# Redesigning a minibinder against YiaG

The target is the DNA-binding transcriptional regulator YiaG from Rhodocyclus tenuis.

Target sequence: MKSINAKTVSGADALALRREKKLNQAQFWGPIGVTQSGGSRYENGRNLPKPIRLLLAIAHGSEADSKKAVAQIRGEAS

Starting binder sequence: MSEEEAEEQRELSEAAGYVIERIKELLKAENPSASESEARQEAKKILQQLIDWLREDGEEELASIYERIFNKLENS

Predicted complex (target, then binder):
């Protein structure tokens, strides 16, 4: 799987990643705290807000993706 | 809220604990000498920023889920 960029990842990217990992919607979105129906909406074209993009990177990204996401949160908090 | 909605939120909060464990692992990898308390405090700061952004975006239900996780960090 290609890296997850929290600044640009889309719902379509999340769908592709979920299918690559062979997870159902509850398995993929639950660790982020999003319901199966909420995840379906994102996969079908709902814009992913910034905090959800960051959570996708942390939950499903590589260690590098997760580090970048956390650094972004910390950098924008200060 | 209904009993069914409360149980769903509890289940999602438990599943979303995964994100917090990922964050704590990254923070401890960054500073291997950090105590569990220090890692927990840094994770709380990150959670608070995420909660604030979720509320700014109108994602109140998700913000509440992460707020439950935030409060649980006080119990470890």
């Amino acid at each position: 799987m290609k890296s997850i960029n929290a600044k640009t990842v889309s719902g379509a990217d999340a769908l592709a990643l979920r299918r690559e990992k062979k997870l159902n919607q509850a398995q993929f979105w639950g660790p982020i705290g999003v319901t199966q129906s909420g995840g379906s909406r994102y996969e079908n074209g709902r814009n992913l807000p910034k905090p959800i993009r960051l959570l996708l990177a942390i939950a499903h990204g590589s260690e590098a993706d997760s580090k970048k996401a956390v650094a972004q949160i910390r950098g924008e908090a200060s | 809220m209904s009993e069914e909605e409360a149980e769903e939120q509890r289940e999602l909060s438990e599943a979303a604990g995964y994100v917090i464990e990922r964050i704590k692992e990254l923070l401890k990898a960054e500073n291997p000498s950090a105590s569990e308390s220090e890692a927990r405090q840094e994770a709380k700061k990150i959670l608070q920023q995420l909660i604030d952004w979720l509320r700014e975006d109108g994602e109140e239900e998700l913000a509440s889920i992460y707020e439950r996780i935030f409060n649980k960090l006080e119990n470890s």

Nothing here is measured in an experiment; all structures and binding effects are computational predictions.

1. Binder A15 grazes target G30 and P31, binder E42 forms a salt bridge with target R74, and binder W53 lies against target K50, P51, L54, I73 and E76. What does A15L/E42Y/W53K do to complex formation? It is predicted to leave it essentially unaffected, so the starting design stays. The salt bridge disappears and the lysine keeps only target P51 and I73, but the leucine settles against target G30. Added packing there and elsewhere may offset the losses.

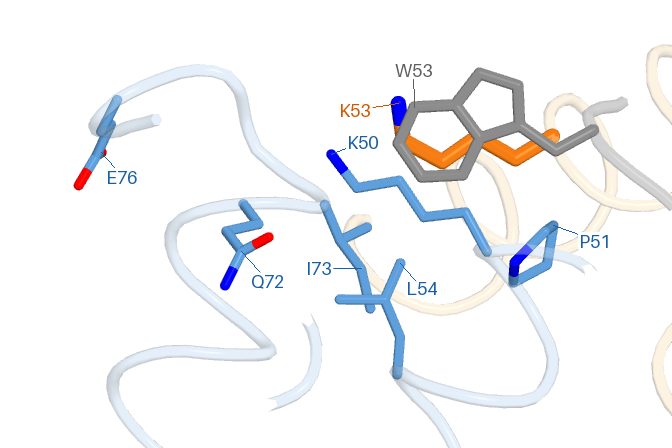
W53K near target P51, L54 and I73, with the old side chain gray, the new one orange and target residues blue. Dashes in these pictures mark polar contacts in a single prediction; the description keeps to bonds found in a majority of the models.

2. Binder L12 touches target G33, binder I23 meets target I58, and binder L62 covers target G33, V34 and I52. Does L12T/I23L/L62F strengthen or weaken the complex? It is predicted to weaken it, and is dropped. The new leucine still meets target I58, but neither the threonine nor the phenylalanine sits firmly on target G33. Poorer coverage of that loop is a plausible cause.

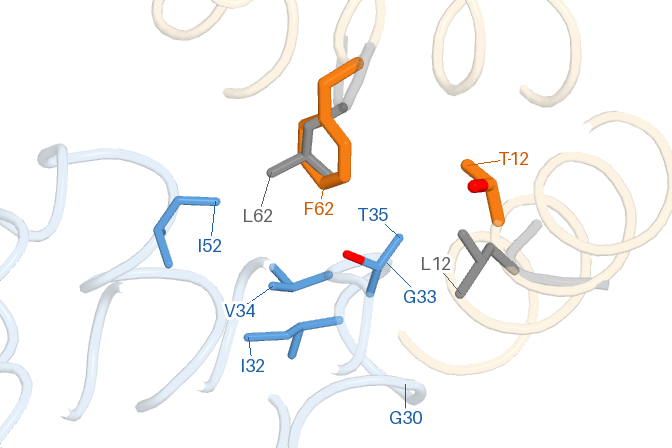
L62F and L12T near target G33, V34 and I52.

3. R22, in the binder's first helix, hydrogen-bonds to target S66 and the backbone of target I58 and G61. In the computational model, does R22K tighten or loosen the complex? Neither; the modelled complex fares about the same, and arginine stays. Lysine only brushes those residues, which suggests that a long, positive side chain can serve here even without the hydrogen bonds.

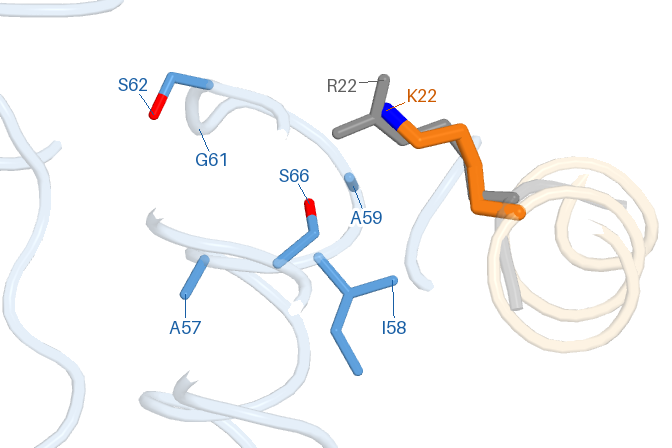
R22K near target I58, G61 and S66.

4. Binder L12 rests on target G33, and binder L54, in the second helix, on target P51. Would L12Q/L54V be worth keeping for binding? No, predicted binding declines. The glutamine merely skims target G30 and G33 through T35, while the valine still reaches target P51. Both substitutions remove hydrophobic surface, so either could be responsible.

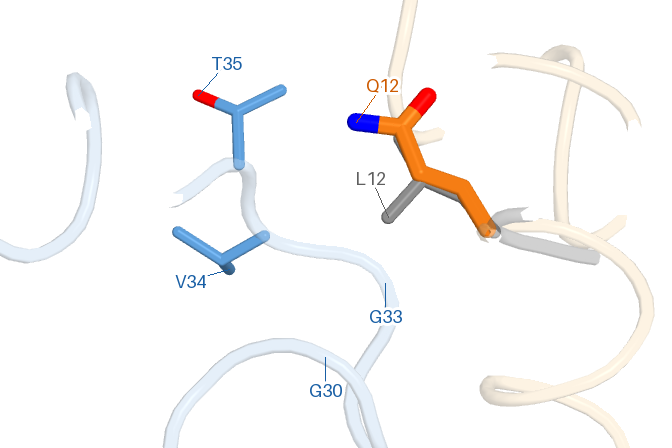
L12Q near target G30, G33, V34 and T35.

5. E30, in the binder's first helix, forms a salt bridge with target R74. Does E30A affect binding? It doesn't appear to in the prediction, and glutamate stays. Alanine makes no lasting contact, so this bridge seems dispensable, perhaps because binder E42 also pairs with that arginine.

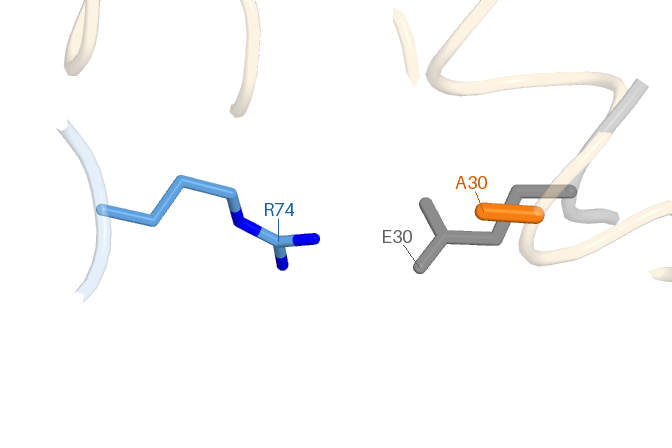
E30A near target R74.

6. Binder L54 leans on target P51 alone. What outcome would you expect from L54F? Complex formation is predicted to be favoured, and this becomes the best design so far. The phenylalanine keeps target P51 and adds target I52 and L55. Its ring probably fills this hydrophobic patch more completely, outweighing some contacts lost elsewhere.

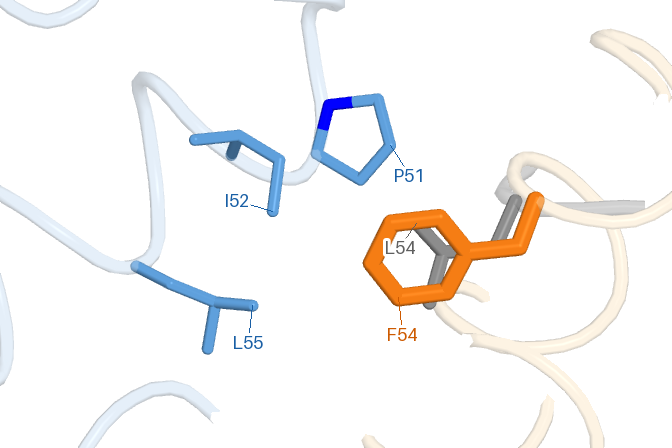
L54F near target P51, I52 and L55.

7. L27, in the binder's first helix, lies against target R74. Does L27W strengthen or weaken the complex? It is predicted to do neither, so leucine stays. Tryptophan meets the same arginine, and its extra bulk apparently finds nothing more to hold.

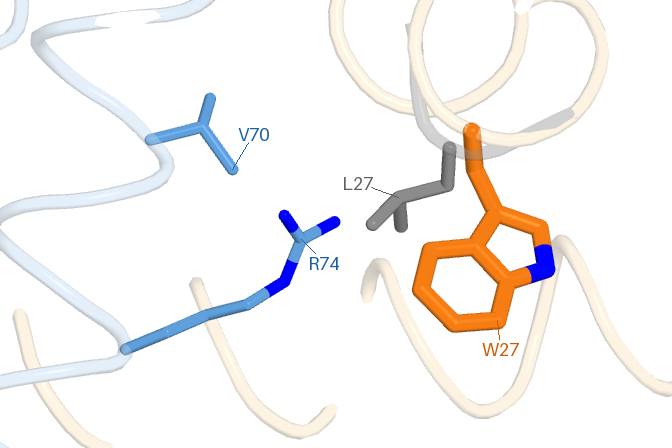
L27W near target V70 and R74.

8. L27I changes the same neighbour of target R74 to a side chain that branches closer to the backbone. Does it tighten or loosen the modelled complex? Neither, and it is not adopted. Isoleucine loses regular contact with the target, and binder E30 loses its salt bridge, suggesting that neither interaction contributes much here.

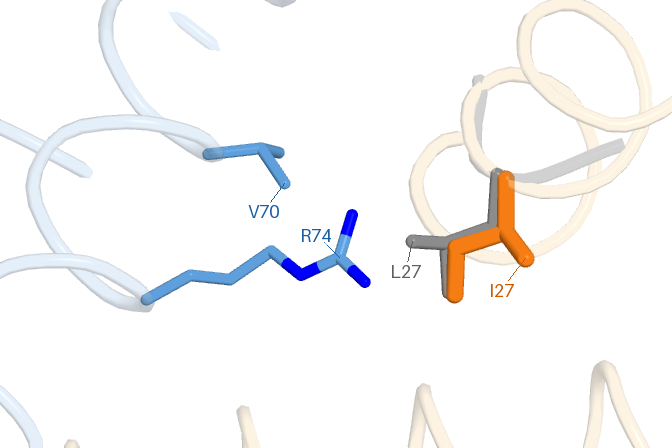
L27I near target V70 and R74.

9. I23, in the binder's first helix, sits against target I58. If I23V were adopted, would it be worth keeping? Not especially; predicted binding barely changes, and isoleucine stays. Valine preserves the contact, so the missing carbon seems unimportant.

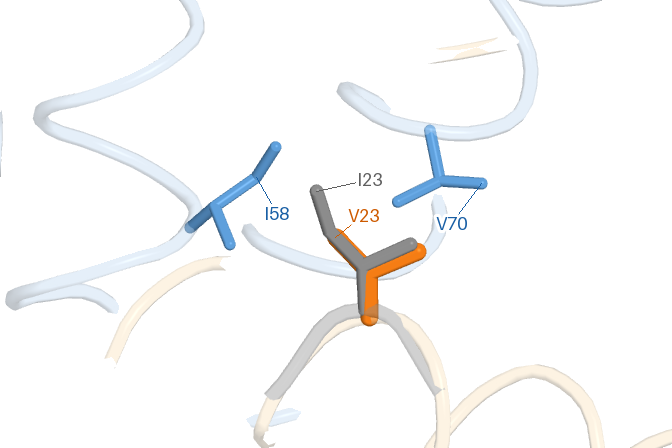
I23V near target I58 and V70.

10. A16, also in the binder's first helix, lightly touches target G30 through G33. Does A16N affect binding? It seems to: predicted binding weakens, and alanine stays. Asparagine finds no stable partner, and binder A15 loses its contact with target G30. A larger, polar side chain probably fits poorly so near the target's backbone.

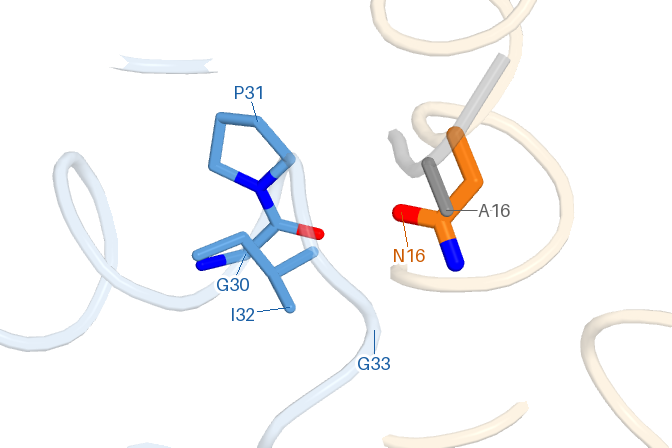
A16N near target G30, P31, I32 and G33.

11. Binder L26 touches target S66, while binder I46, in the second helix, meets target I73 and R74. What does L26V/I46V do to complex formation? It is predicted to favour it, and both substitutions join the best design so far. Binder V26 reaches target S66, K67 and V70, binder V46 keeps the old partners, and binder R22 regains a hydrogen bond to the backbone of target G61. Smaller side chains may seat better against this target helix, though neither is tested alone.

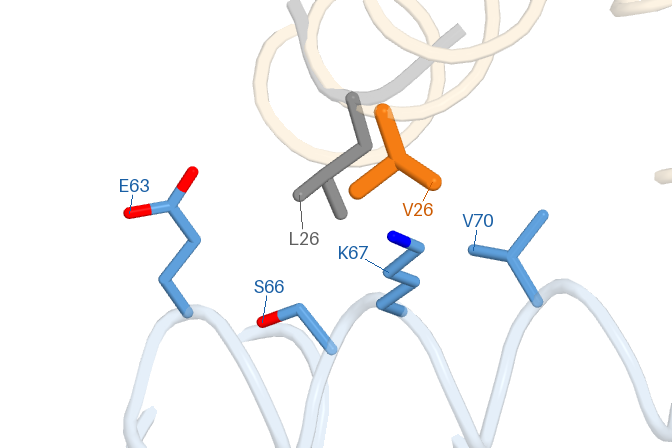
L26V near target S66, K67 and V70.

12. Binder Y18 lies across target P31 and A59, binder I23 meets target I58, and binder E30 now only grazes target K67. Does Y18L/I23V/E30H strengthen or weaken the complex? The prediction is a weaker complex, so the set is dropped. The leucine loses touch with the target, the valine keeps target I58, and the histidine brushes target R74. Losing the tyrosine's reach is the likeliest cause, since I23V and a different substitution of E30 are tolerated in earlier steps.

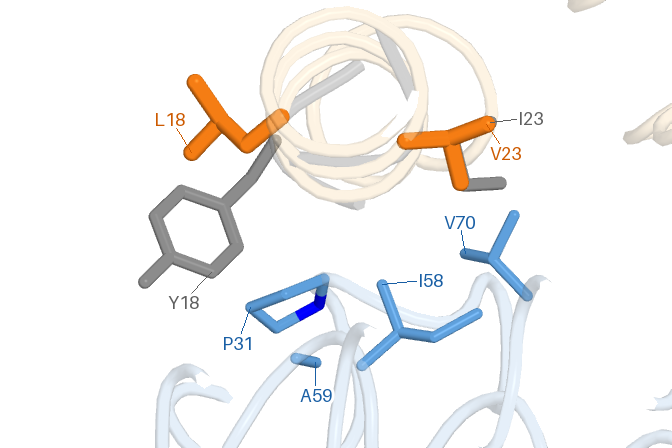
I23V and Y18L near target P31, I58 and A59.

13. Binder R22 holds its hydrogen bonds to target I58, G61 and S66. In the model, does R22S tighten or loosen the complex? It loosens it, and arginine stays. Serine scarcely reaches target I58, and binder Y18 slips off target P31. Because lysine is tolerated without those bonds, the loss of length or charge probably matters.

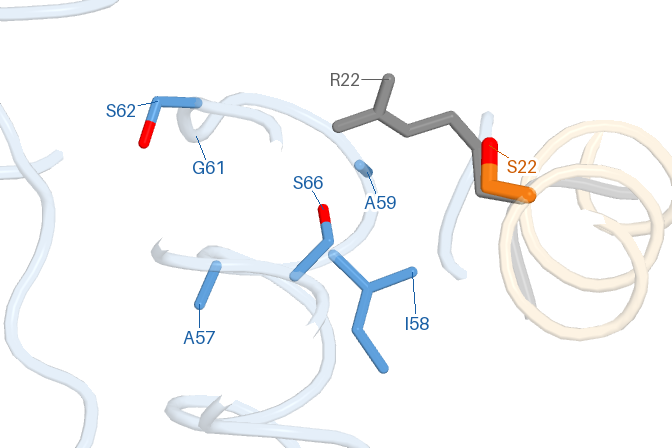
R22S near target I58, G61 and S66.

14. Binder L27 now contacts target V70 and R74, and binder E42, in the second helix, pairs with that arginine. Would L27F/E42R be worth keeping? No, computed binding declines. The phenylalanine keeps both partners, but the new arginine has none. Like charges may repel near target R74, which would explain why the neutral tyrosine of step 1 seems better tolerated, though neither substitution is isolated.

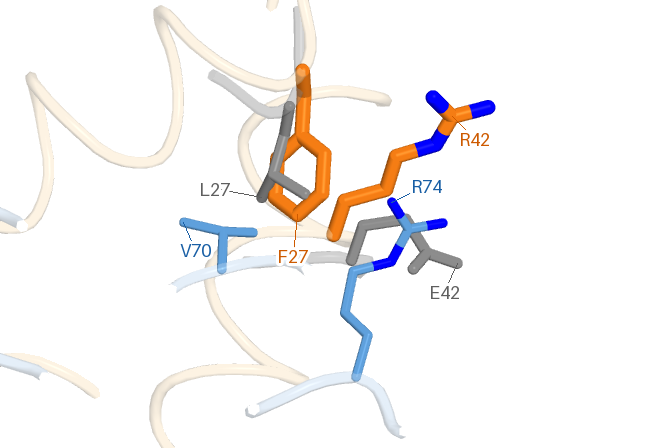
L27F and E42R near target V70 and R74.

15. Binder E30 skims target K67, binder Q49 meets target I73 and A77, and binder L62, in the third helix, covers target V34 and I52. Does E30N/Q49L/L62Y affect binding? It seems to: modelled binding weakens, and the set is discarded. The asparagine remains marginal, the leucine loses target A77, and the tyrosine keeps the old partners while hydrogen-bonding to target Y42. That bond apparently cannot repay the lost packing, which includes binder L50 against target P51.

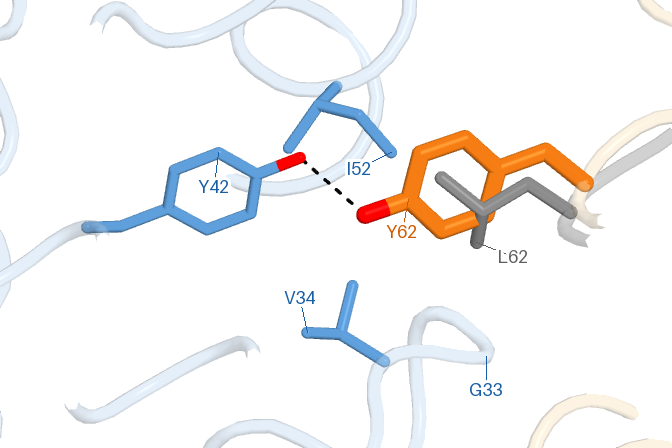
L62Y near target V34, Y42 and I52.

16. Binder F54 occupies the patch formed by target P51, I52 and L55. What would you predict for F54W? Complex formation is predicted to be strongly disfavoured, and phenylalanine stays. Tryptophan touches the same residues, so its own contacts do not explain the drop. Binder V19 loses target I58 and A59, however, hinting that the larger ring disturbs the fit nearby.

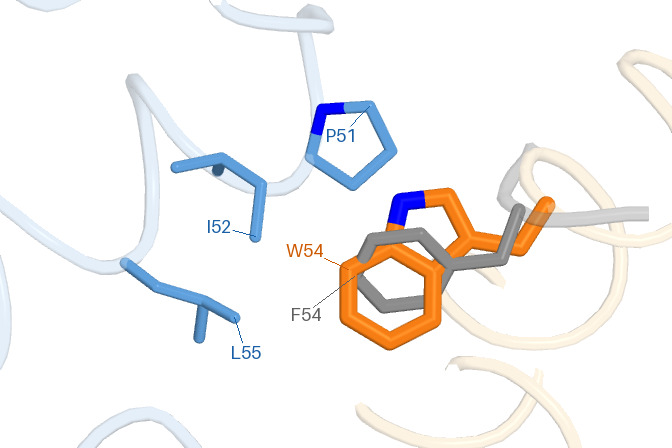
F54W near target P51, I52 and L55.

17. Binder R22 bonds to target I58, G61 and S66, binder V46 meets target I73 and R74, and binder I65, in the third helix, touches target G33. Does R22K/V46T/I65K strengthen or weaken the complex? It is predicted to weaken it greatly, and is dropped. Binder K22 keeps only target I58, binder T46 only target I73, and binder K65 nothing. Since R22K alone is neutral earlier, suspicion falls on making the two hydrophobic positions polar, or on the combination.

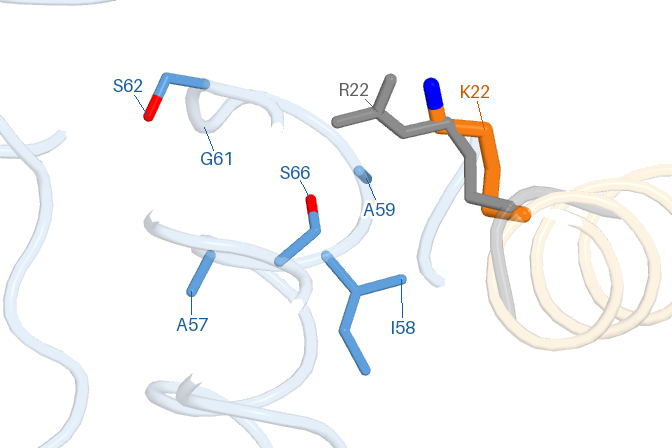
R22K near target I58, G61 and S66.

18. R22Y puts a ring in place of the binder arginine that bonds to target I58, G61 and S66. Does it tighten or loosen the modelled complex? It loosens it markedly, so arginine stays. Tyrosine lies against target I58 and A59 without those bonds, while binder Y18 and V19 lose some of their contacts. A rigid, uncharged ring may displace neighbours that a flexible lysine leaves in place.

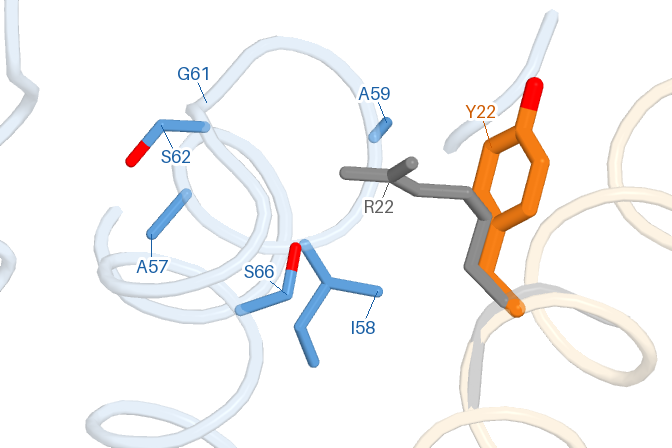
R22Y near target I58, A59, G61 and S66.

19. Binder A15 touches target G30, binder A29 has no regular partner, and binder L62 covers target V34 and I52. Would A15G/A29K/L62M be worth keeping? Yes, predicted binding improves, and all three are kept. The lysine forms a salt bridge with target E63, and the methionine lies on target G33 and V34. The glycine only brushes target G30 and P31, but binder V19 gains a backbone hydrogen bond with that proline. The charge pair and a closer fit to the loop may both help, though their shares cannot be separated.

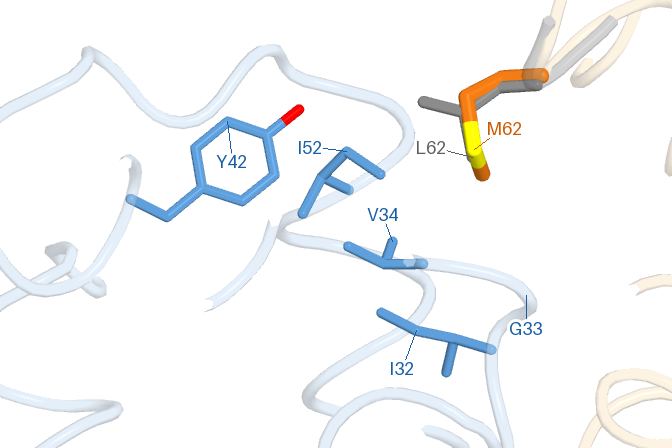
L62M near target G33, V34 and I52.

The best design overall carries A15G/L26V/A29K/I46V/L54F/L62M. It is predicted to bind far better than the start, and its interface is modelled with confidence.

Final sequence: MSEEEAEEQRELSEGAGYVIERIKEVLKKENPSASESEARQEAKKVLQQLIDWFREDGEEEMASIYERIFNKLENS

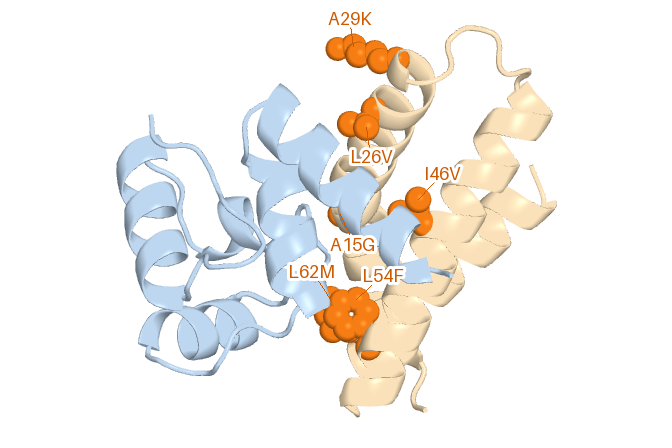
The final complex, with the target pale blue, the binder pale orange and side chains that differ from the start as orange spheres.

The predictions favour a closely fitted hydrophobic interface. The clearest preference is phenylalanine at binder position 54, against target P51, I52 and L55, where leucine does less well and tryptophan much worse. Binder V19, L50, W53 and Y66 also make broad contacts, although no step tests them individually. Valines at binder positions 26 and 46 are favoured as a pair against the target helix bearing S66 through R74, and either isoleucine or valine serves at binder position 23.

Around this core, the predictions favour a long, positive side chain at binder position 22 and a small one at 16. Combined substitutions give more tentative support to binder L12, G15, Y18, M62 and I65 along the target loop around G33, and to binder K29 and E42 opposite target E63 and R74, respectively. Binder positions 27 and 30 appear forgiving.

The substitutions most clearly predicted to harm binding are F54W, R22Y, R22S and A16N. Polar residues at binder positions 12, 46 and 65, aromatic rings at 62 and a positive charge at 42 also warrant caution, since each appears only in combinations with weaker predicted binding.